# Side-chain swaps in a minibinder against a Lactococcus DUF4176 protein

The target was a DUF4176 domain-containing protein from Lactococcus.

Target sequence: MSSEEKKLNYLALGSVILLEGGEKRLMIIGRKQISSESKKEFDYAGVLFPEGYQSSENLYLFNHADIQSIFQLGLVDNEELDYQSVLSE

Starting minibinder: SPEEEAARKAASLLESLLDLLEEKGGEFAEAIAEVDPDDEEAVLAILSVLGFSFEPEEELMRQAAIETFREWKRRR

The predicted pose of the binder on its target:
Amino acid sequence: MSSEEKKLNYLALGSVILLEGGEKRLMIIGRKQISSESKKEFDYAGVLFPEGYQSSENLYLFNHADIQSIFQLGLVDNEELDYQSVLSE
Amino acid sequence: SPEEEAARKAASLLESLLDLLEEKGGEFAEAIAEVDPDDEEAVLAILSVLGFSFEPEEELMRQAAIETFREWKRRR
């Protein structure tokens, strides 16, 4: 295992999760997202499941540690694996 | 080679995902616990549920994922 493997830990797009303390599940639509308001980087951007994207006001920014449980995993193919390297930069 | 690199990436991501699912996976953790690591068809089935897709020519990646799952399970 190379050093690159130690940095590959993002859930794939389309994964459905529940946040700690949340009642509605979210679907991941983005990774490594920066809040324009706070300038903070978050691991994920999600939208309400099953509503999907409606407006930027309905985007949820969160981190790996905020995830309580996982209900569905997104697709991992060669393109996703290549992009995981980009996320680990 | 590109094939070897993809295999290493798949193994690394799968190991991280299995660790995460063991902690936070709920029904996924239960399904993973029930898989016999020596039953290759069952291992491939659970890998598919975890989102991993293998084209026929991606033999190294497929084998790396299978072996990663087996080793991960045997350590438990």

All structures and binding outcomes here came from prediction, not measurement.

## L20F+F28K

In the starting binder, L20 on helix 1 lay against target L11 and I70, while F28 on helix 2 covered the target stretch from I70 to L73. The mutant was predicted to bind far more tightly and became the working design. F20 kept the leucine's partners and also reached target H64 and I67, and K28 hydrogen-bonded to the backbone of target F71 while still touching L73. Fuller packing, the new bond or both could have been responsible.

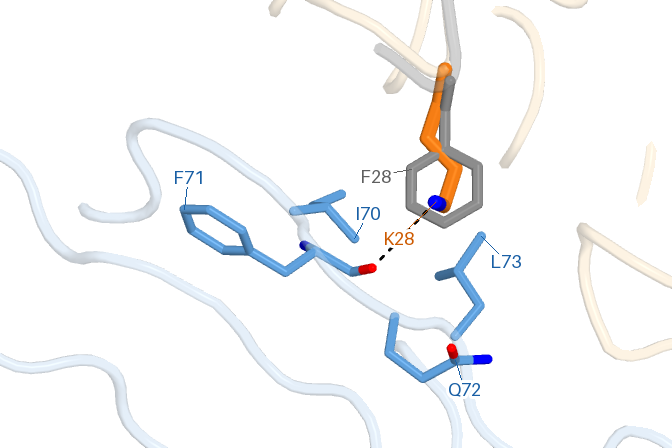
F28K beside target I70 to L73, with the old side chain gray, the new one orange and target residues blue. Here and below, any dashes link polar atoms that lie close in one sampled model; the description keeps to bonds found in a majority of the models.

## F52N+M61K

These swaps replaced F52, a loop residue resting on target V76, and M61, which met target N78 and L81 from helix 4. A much weaker binder was expected, and neither swap was kept. The complex could not be modelled reliably, perhaps because polar groups made poor partners for the target's valine and leucine.

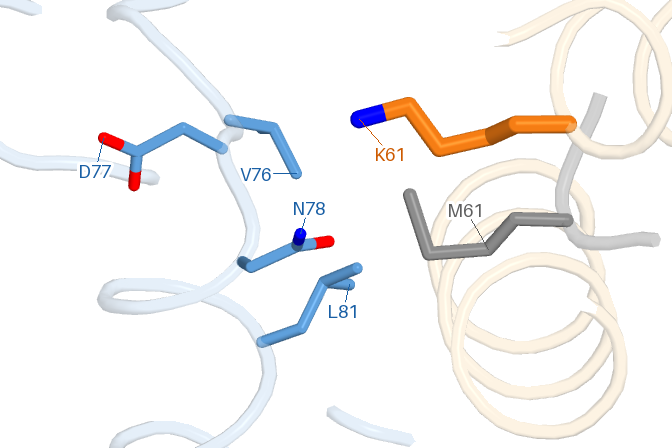
M61K near target V76, D77, N78 and L81.

## F20I+K28M

The binder's F20 spanned target L11, H64, I67 and I70, and its K28 engaged target F71 and L73. Predicted to bind more weakly, this mutant was set aside. I20 only grazed target I70, and M28 brushed the strand without a hydrogen bond. Lost ring packing and the missing amino group were both plausible causes.

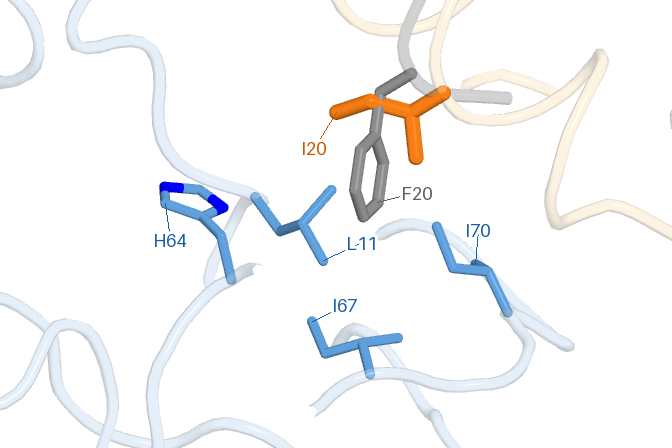
F20I with target L11, H64, I67 and I70.

## K9E+M61I

K9 on helix 1 touched target L81 and formed a salt bridge with D82, while the binder's M61 lay against target N78 and L81. The mutant was predicted to bind about as tightly as the working design, which stayed in place. E9 paired with target K7 and touched L81 and Q84, whereas I61 made only faint contact. One salt bridge may have compensated for the other.

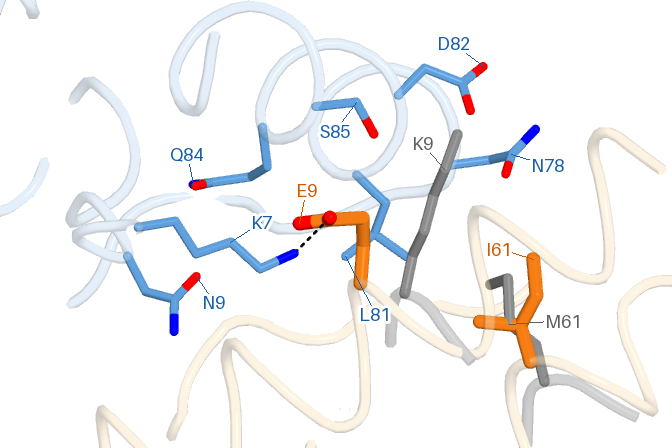
K9E+M61I among target residues including K7, N78, L81, D82 and Q84.

## L21Y+L50K

L21 on helix 1 leaned on target I70, and L50 on helix 3 on target L73. With both replaced, the binder was predicted to bind far more weakly, so the leucines stayed. No dependable binding arrangement emerged. This nonpolar patch may have tolerated the tyrosine's bulk or the lysine's charge poorly.

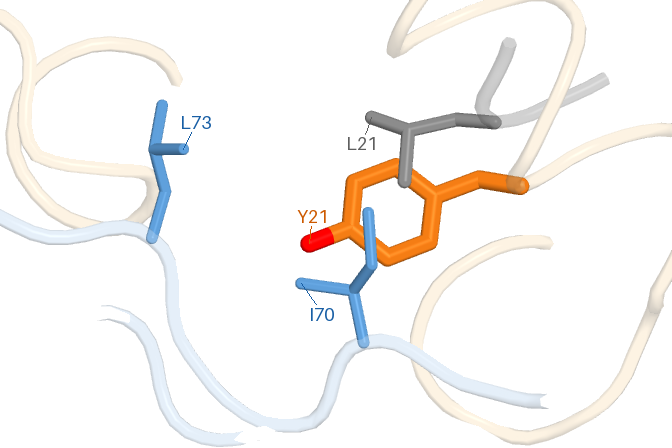
L21Y next to target I70 and L73.

## K9R+S53L

The binder's K9 contacted target L81 and D82, and its loop residue S53 shared a backbone hydrogen bond with target V76. The mutant was expected to be a far weaker binder and was dropped. Its placement on the target was uncertain, and the old contacts offered little explanation, since arginine kept the charge and leucine the backbone groups.

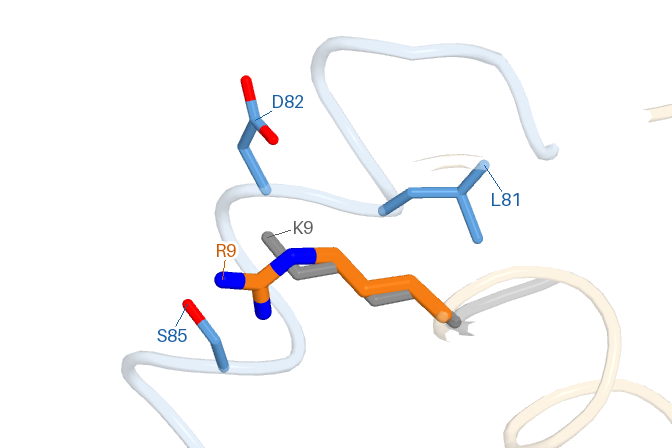
K9R with target L81, D82 and S85.

## S1G+S12E

S1, at the binder's N-terminus, had no lasting contact with the target, and S12 on helix 1 only brushed target L8. This mutant was predicted to bind more tightly, and both swaps joined the working design. G1 remained free and E12 just reached target N9, so direct contacts did not explain the gain.

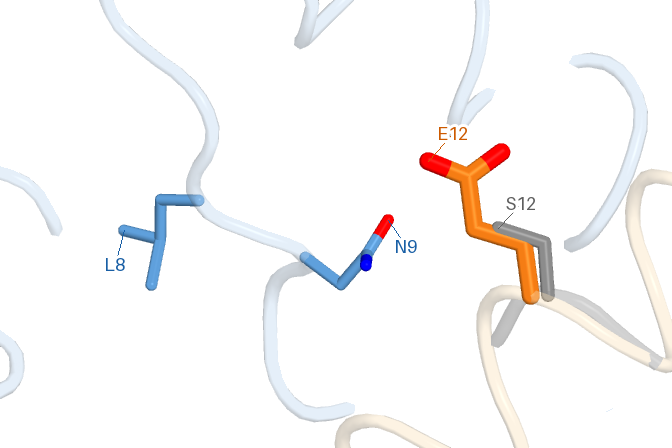
S12E near target L8 and N9.

## K28Q+S53I

Both original residues bonded to the target's backbone, K28 to F71 and S53 to V76, and K28 also touched target L73. The prediction was for a much weaker binder, and the working design stood. No trustworthy model of the complex resulted. Glutamine may have lacked the lysine's reach or charge, or a bulky residue at 53, present also in K9R+S53L, may have disturbed the loop.

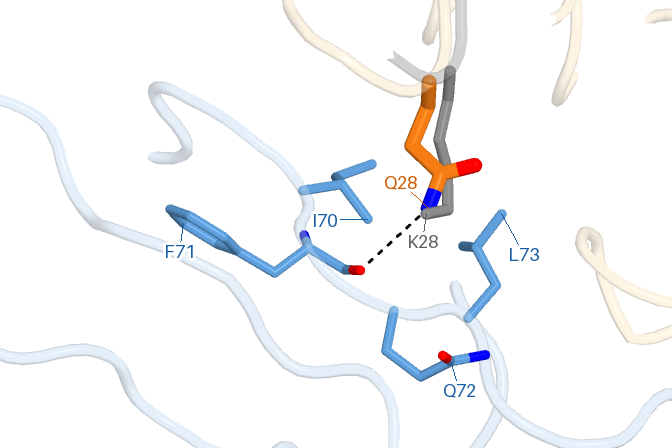
K28Q alongside target I70, F71, Q72 and L73.

## L17W

L17 on helix 1 sat against target L73. With tryptophan there, the mutant was predicted to bind far more weakly and was discarded. It could not be placed on the target with confidence, possibly because the indole was too large for a space that fitted leucine.

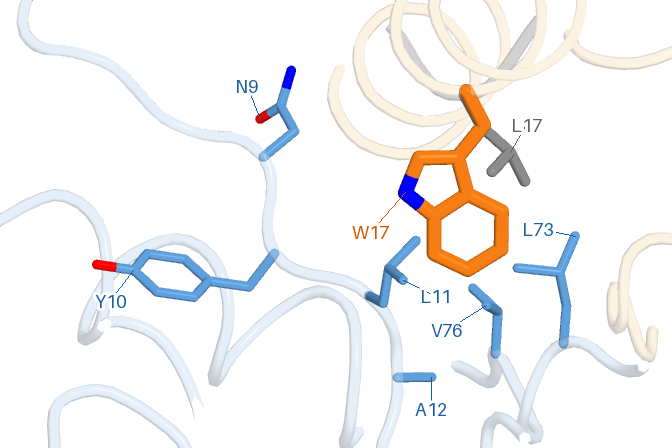
L17W with target N9 to A12, L73 and V76.

## G51M

G51, in the loop after helix 3, made a backbone hydrogen bond with target V76. The methionine mutant was expected to be a much weaker binder, and glycine was retained. The bond survived, and M51 even added packing against target L73, G74 and L75, so the new contacts did not account for the loss. The loop may have needed a backbone conformation that glycine adopts most easily.

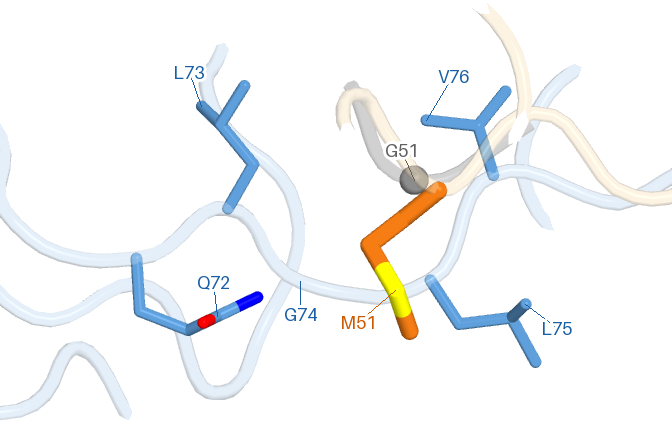
G51M beside target Q72 to V76.

## F20L

This swap returned the starting leucine to the site where F20 touched target L11, H64, I67 and I70. The mutant was predicted to bind far more weakly, and F20 stayed. L20 held L11 and I70 but lost H64 and I67, although the binder's K24 regained a backbone bond to target I70. Made alone, the reversal isolated the value of phenylalanine, which probably lay in the ring's broader coverage.

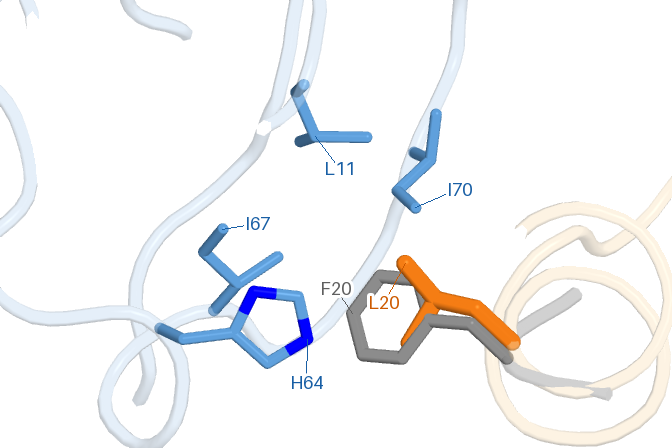
F20L against target L11, H64, I67 and I70.

## L13Y

L13 on helix 1 was surrounded by target N9, V76, L81 and Q84. Tyrosine was expected to give a stronger binder and entered the working design. Y13 preserved that packing and added a hydrogen bond to the backbone of target Y10. Anchoring its hydroxyl apparently outweighed losses elsewhere, as the binder's K9 released target S85 and its F20 left target H64.

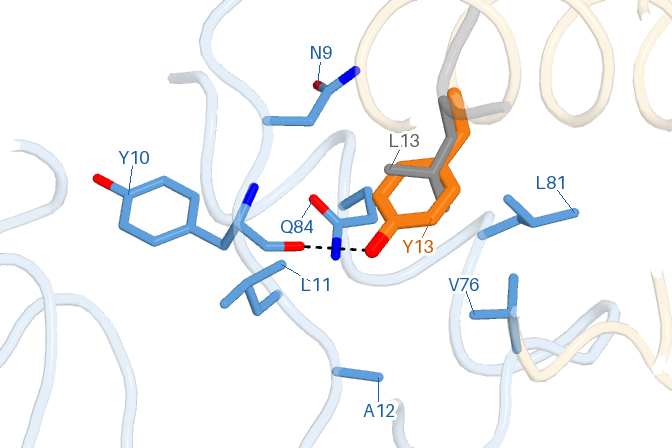
L13Y among target residues including N9, Y10, V76, L81 and Q84.

## D19K+F20I

D19 on helix 1 had no regular partner, while its neighbor F20 covered target L11, I67 and I70. A weaker binder was expected from this pair, which was not kept. K19 found no partner either, and I20 merely skimmed target N9 and I70. Given the other swaps at 20, losing the ring was the likelier cause.

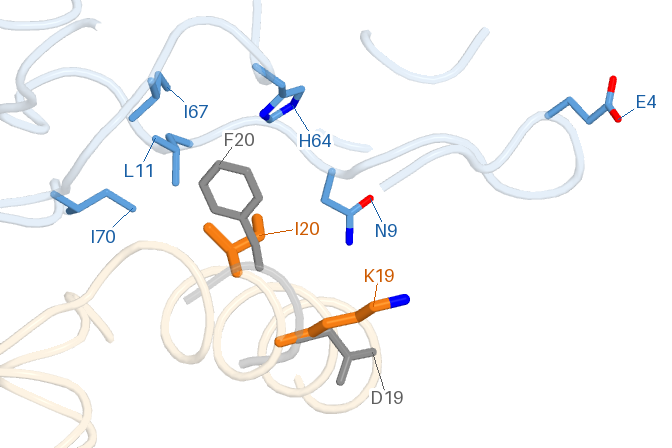
D19K+F20I with target E4, N9, L11, H64, I67 and I70.

## A6M+L17G

On helix 1, A6 lightly touched target N78 and L17 rested on target L73. The mutant was predicted to bind much more weakly, leaving the working design unchanged. M6 settled against target N78 and L81, but G17 lost hold of the target. Glycine probably left a gap and may have loosened the helix, though its effect was not isolated.

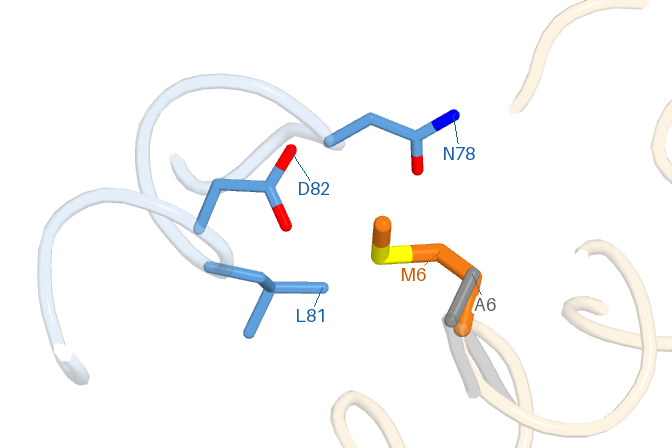
A6M near target N78, L81 and D82.

## A6S

The binder's A6, in glancing contact with target N78, next became serine. Predicted binding was essentially unchanged, and alanine stayed. S6 formed a hydrogen bond to N78, which may have done little more than replace bonds to water.

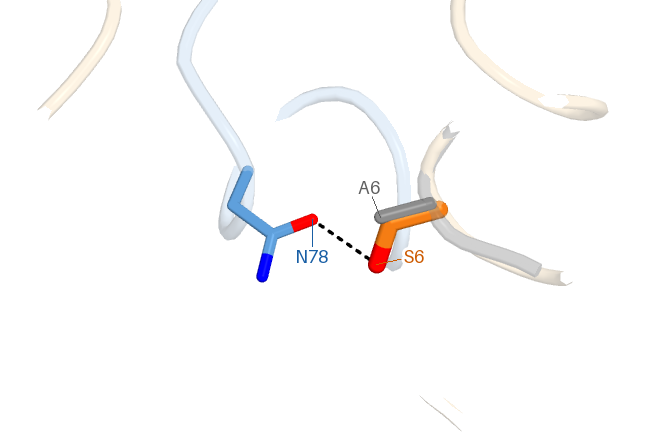
A6S beside target N78.

## D19E

This swap lengthened the binder's D19, which had no persistent target contact, while keeping its charge. The mutant was expected to be neither a stronger nor a weaker binder and was not adopted. E19 only grazed target K6, consistent with a position at the rim of the interface.

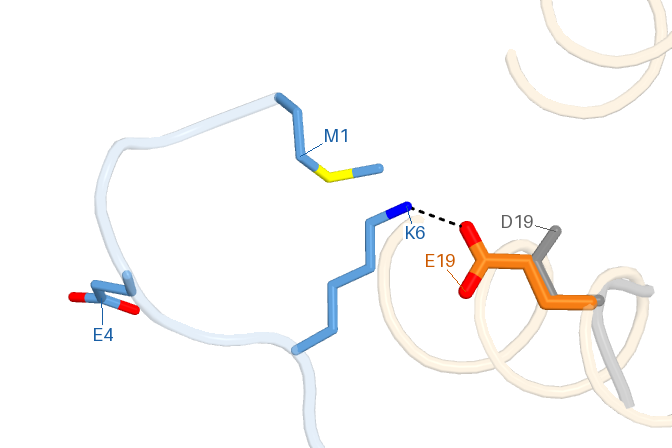
D19E near target M1, E4 and K6.

## L17R+K28E

In the working design, L17 met target L73 and K28 bonded to the backbone of target F71. With these swaps it was predicted to bind far more weakly, so both were dropped. R17 lay against target L11 and L73, the binder's F20 lost its contact with L11, and E28 made no hydrogen bond. Charge in a nonpolar patch was a likely cost, as was glutamate's inability to donate to a backbone carbonyl.

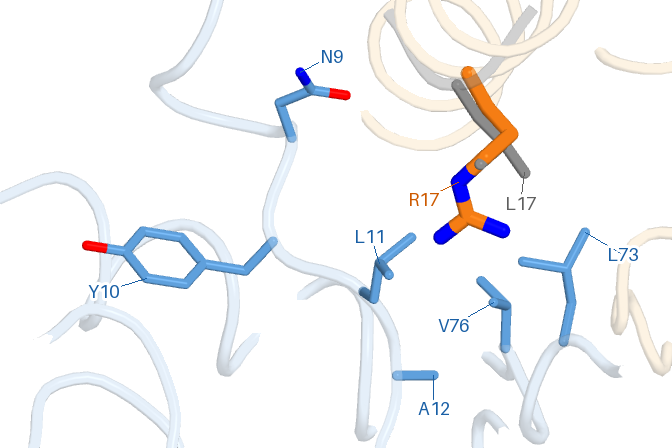
L17R with target N9 to A12, L73 and V76.

## D19Y+L50M

The binder's D19 was largely free of the target, whereas its L50 pressed on target L73. The mutant was expected to be a weaker binder and was passed over. Y19 brushed target K6 and M50 still met L73, leaving no clear explanation in the contacts.

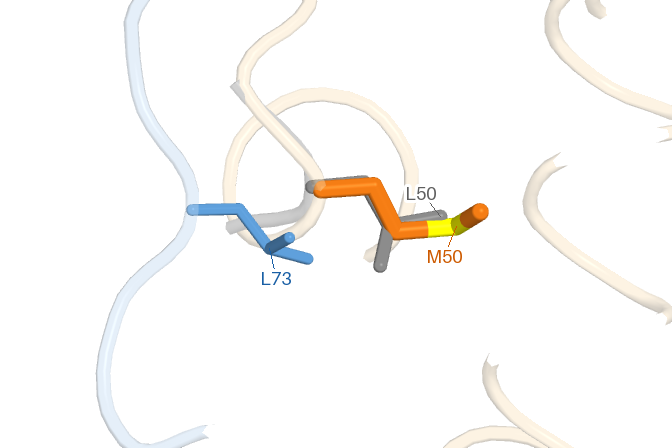
L50M against target L73.

## K24V

K24 on helix 1 lay along target I67 and hydrogen-bonded to its backbone. The valine mutant was predicted to bind about equally well, and lysine was retained. V24 had only light contact with target I67, Q68 and S69, suggesting that the lysine's bond contributed little overall.

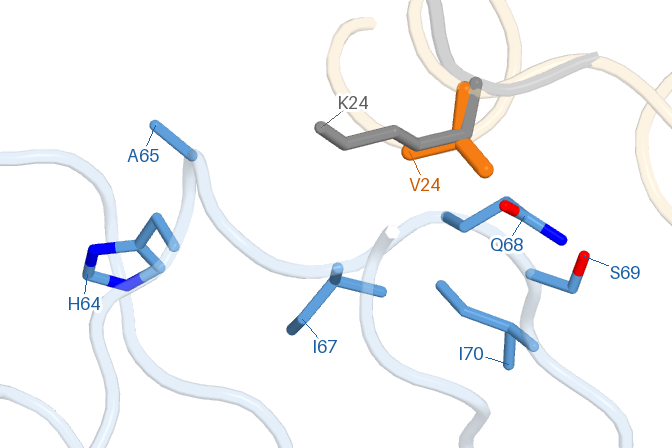
K24V near target H64, A65 and I67 to I70.

## The final design and what the target favored

The best design carried S1G+S12E+L13Y+L20F+F28K. It was predicted to bind far more tightly than the starting binder, through a confidently modelled interface.

Final sequence: GPEEEAARKAAEYLESLLDFLEEKGGEKAEAIAEVDPDDEEAVLAILSVLGFSFEPEEELMRQAAIETFREWKRRR

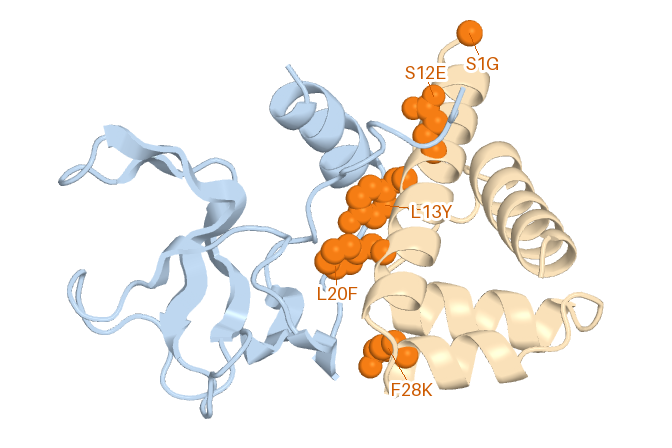
The final complex, with the target pale blue, the binder pale orange and side chains that differ from the start as orange spheres.

The predictions favored aromatic residues at two sites on helix 1, each supported by a single swap. Phenylalanine at 20 covered target L11, I67 and I70, and tyrosine at 13 combined packing with a bond to the backbone of target Y10. Between them, position 17 was best served by leucine against target L73, as mutants with tryptophan, glycine or arginine there were all expected to be far weaker binders.

On the less direct evidence of paired swaps, the predictions also favored keeping the binder's L21, L50 and F52 against target I70, L73 and V76, and a lysine at 28 to bond with the backbone of target F71. The loop that paired with the backbone of target V76 fared best with small residues, G51 and probably S53. S1G+S12E helped as a pair, for no evident reason.

The changes to avoid, by these predictions, were extra bulk in that loop, loss of the ring at 20, and probably charges or gaps over the target's nonpolar patch. Binder positions 6, 19 and 24 each tolerated a swap, and an added contact did not by itself make a stronger predicted binder.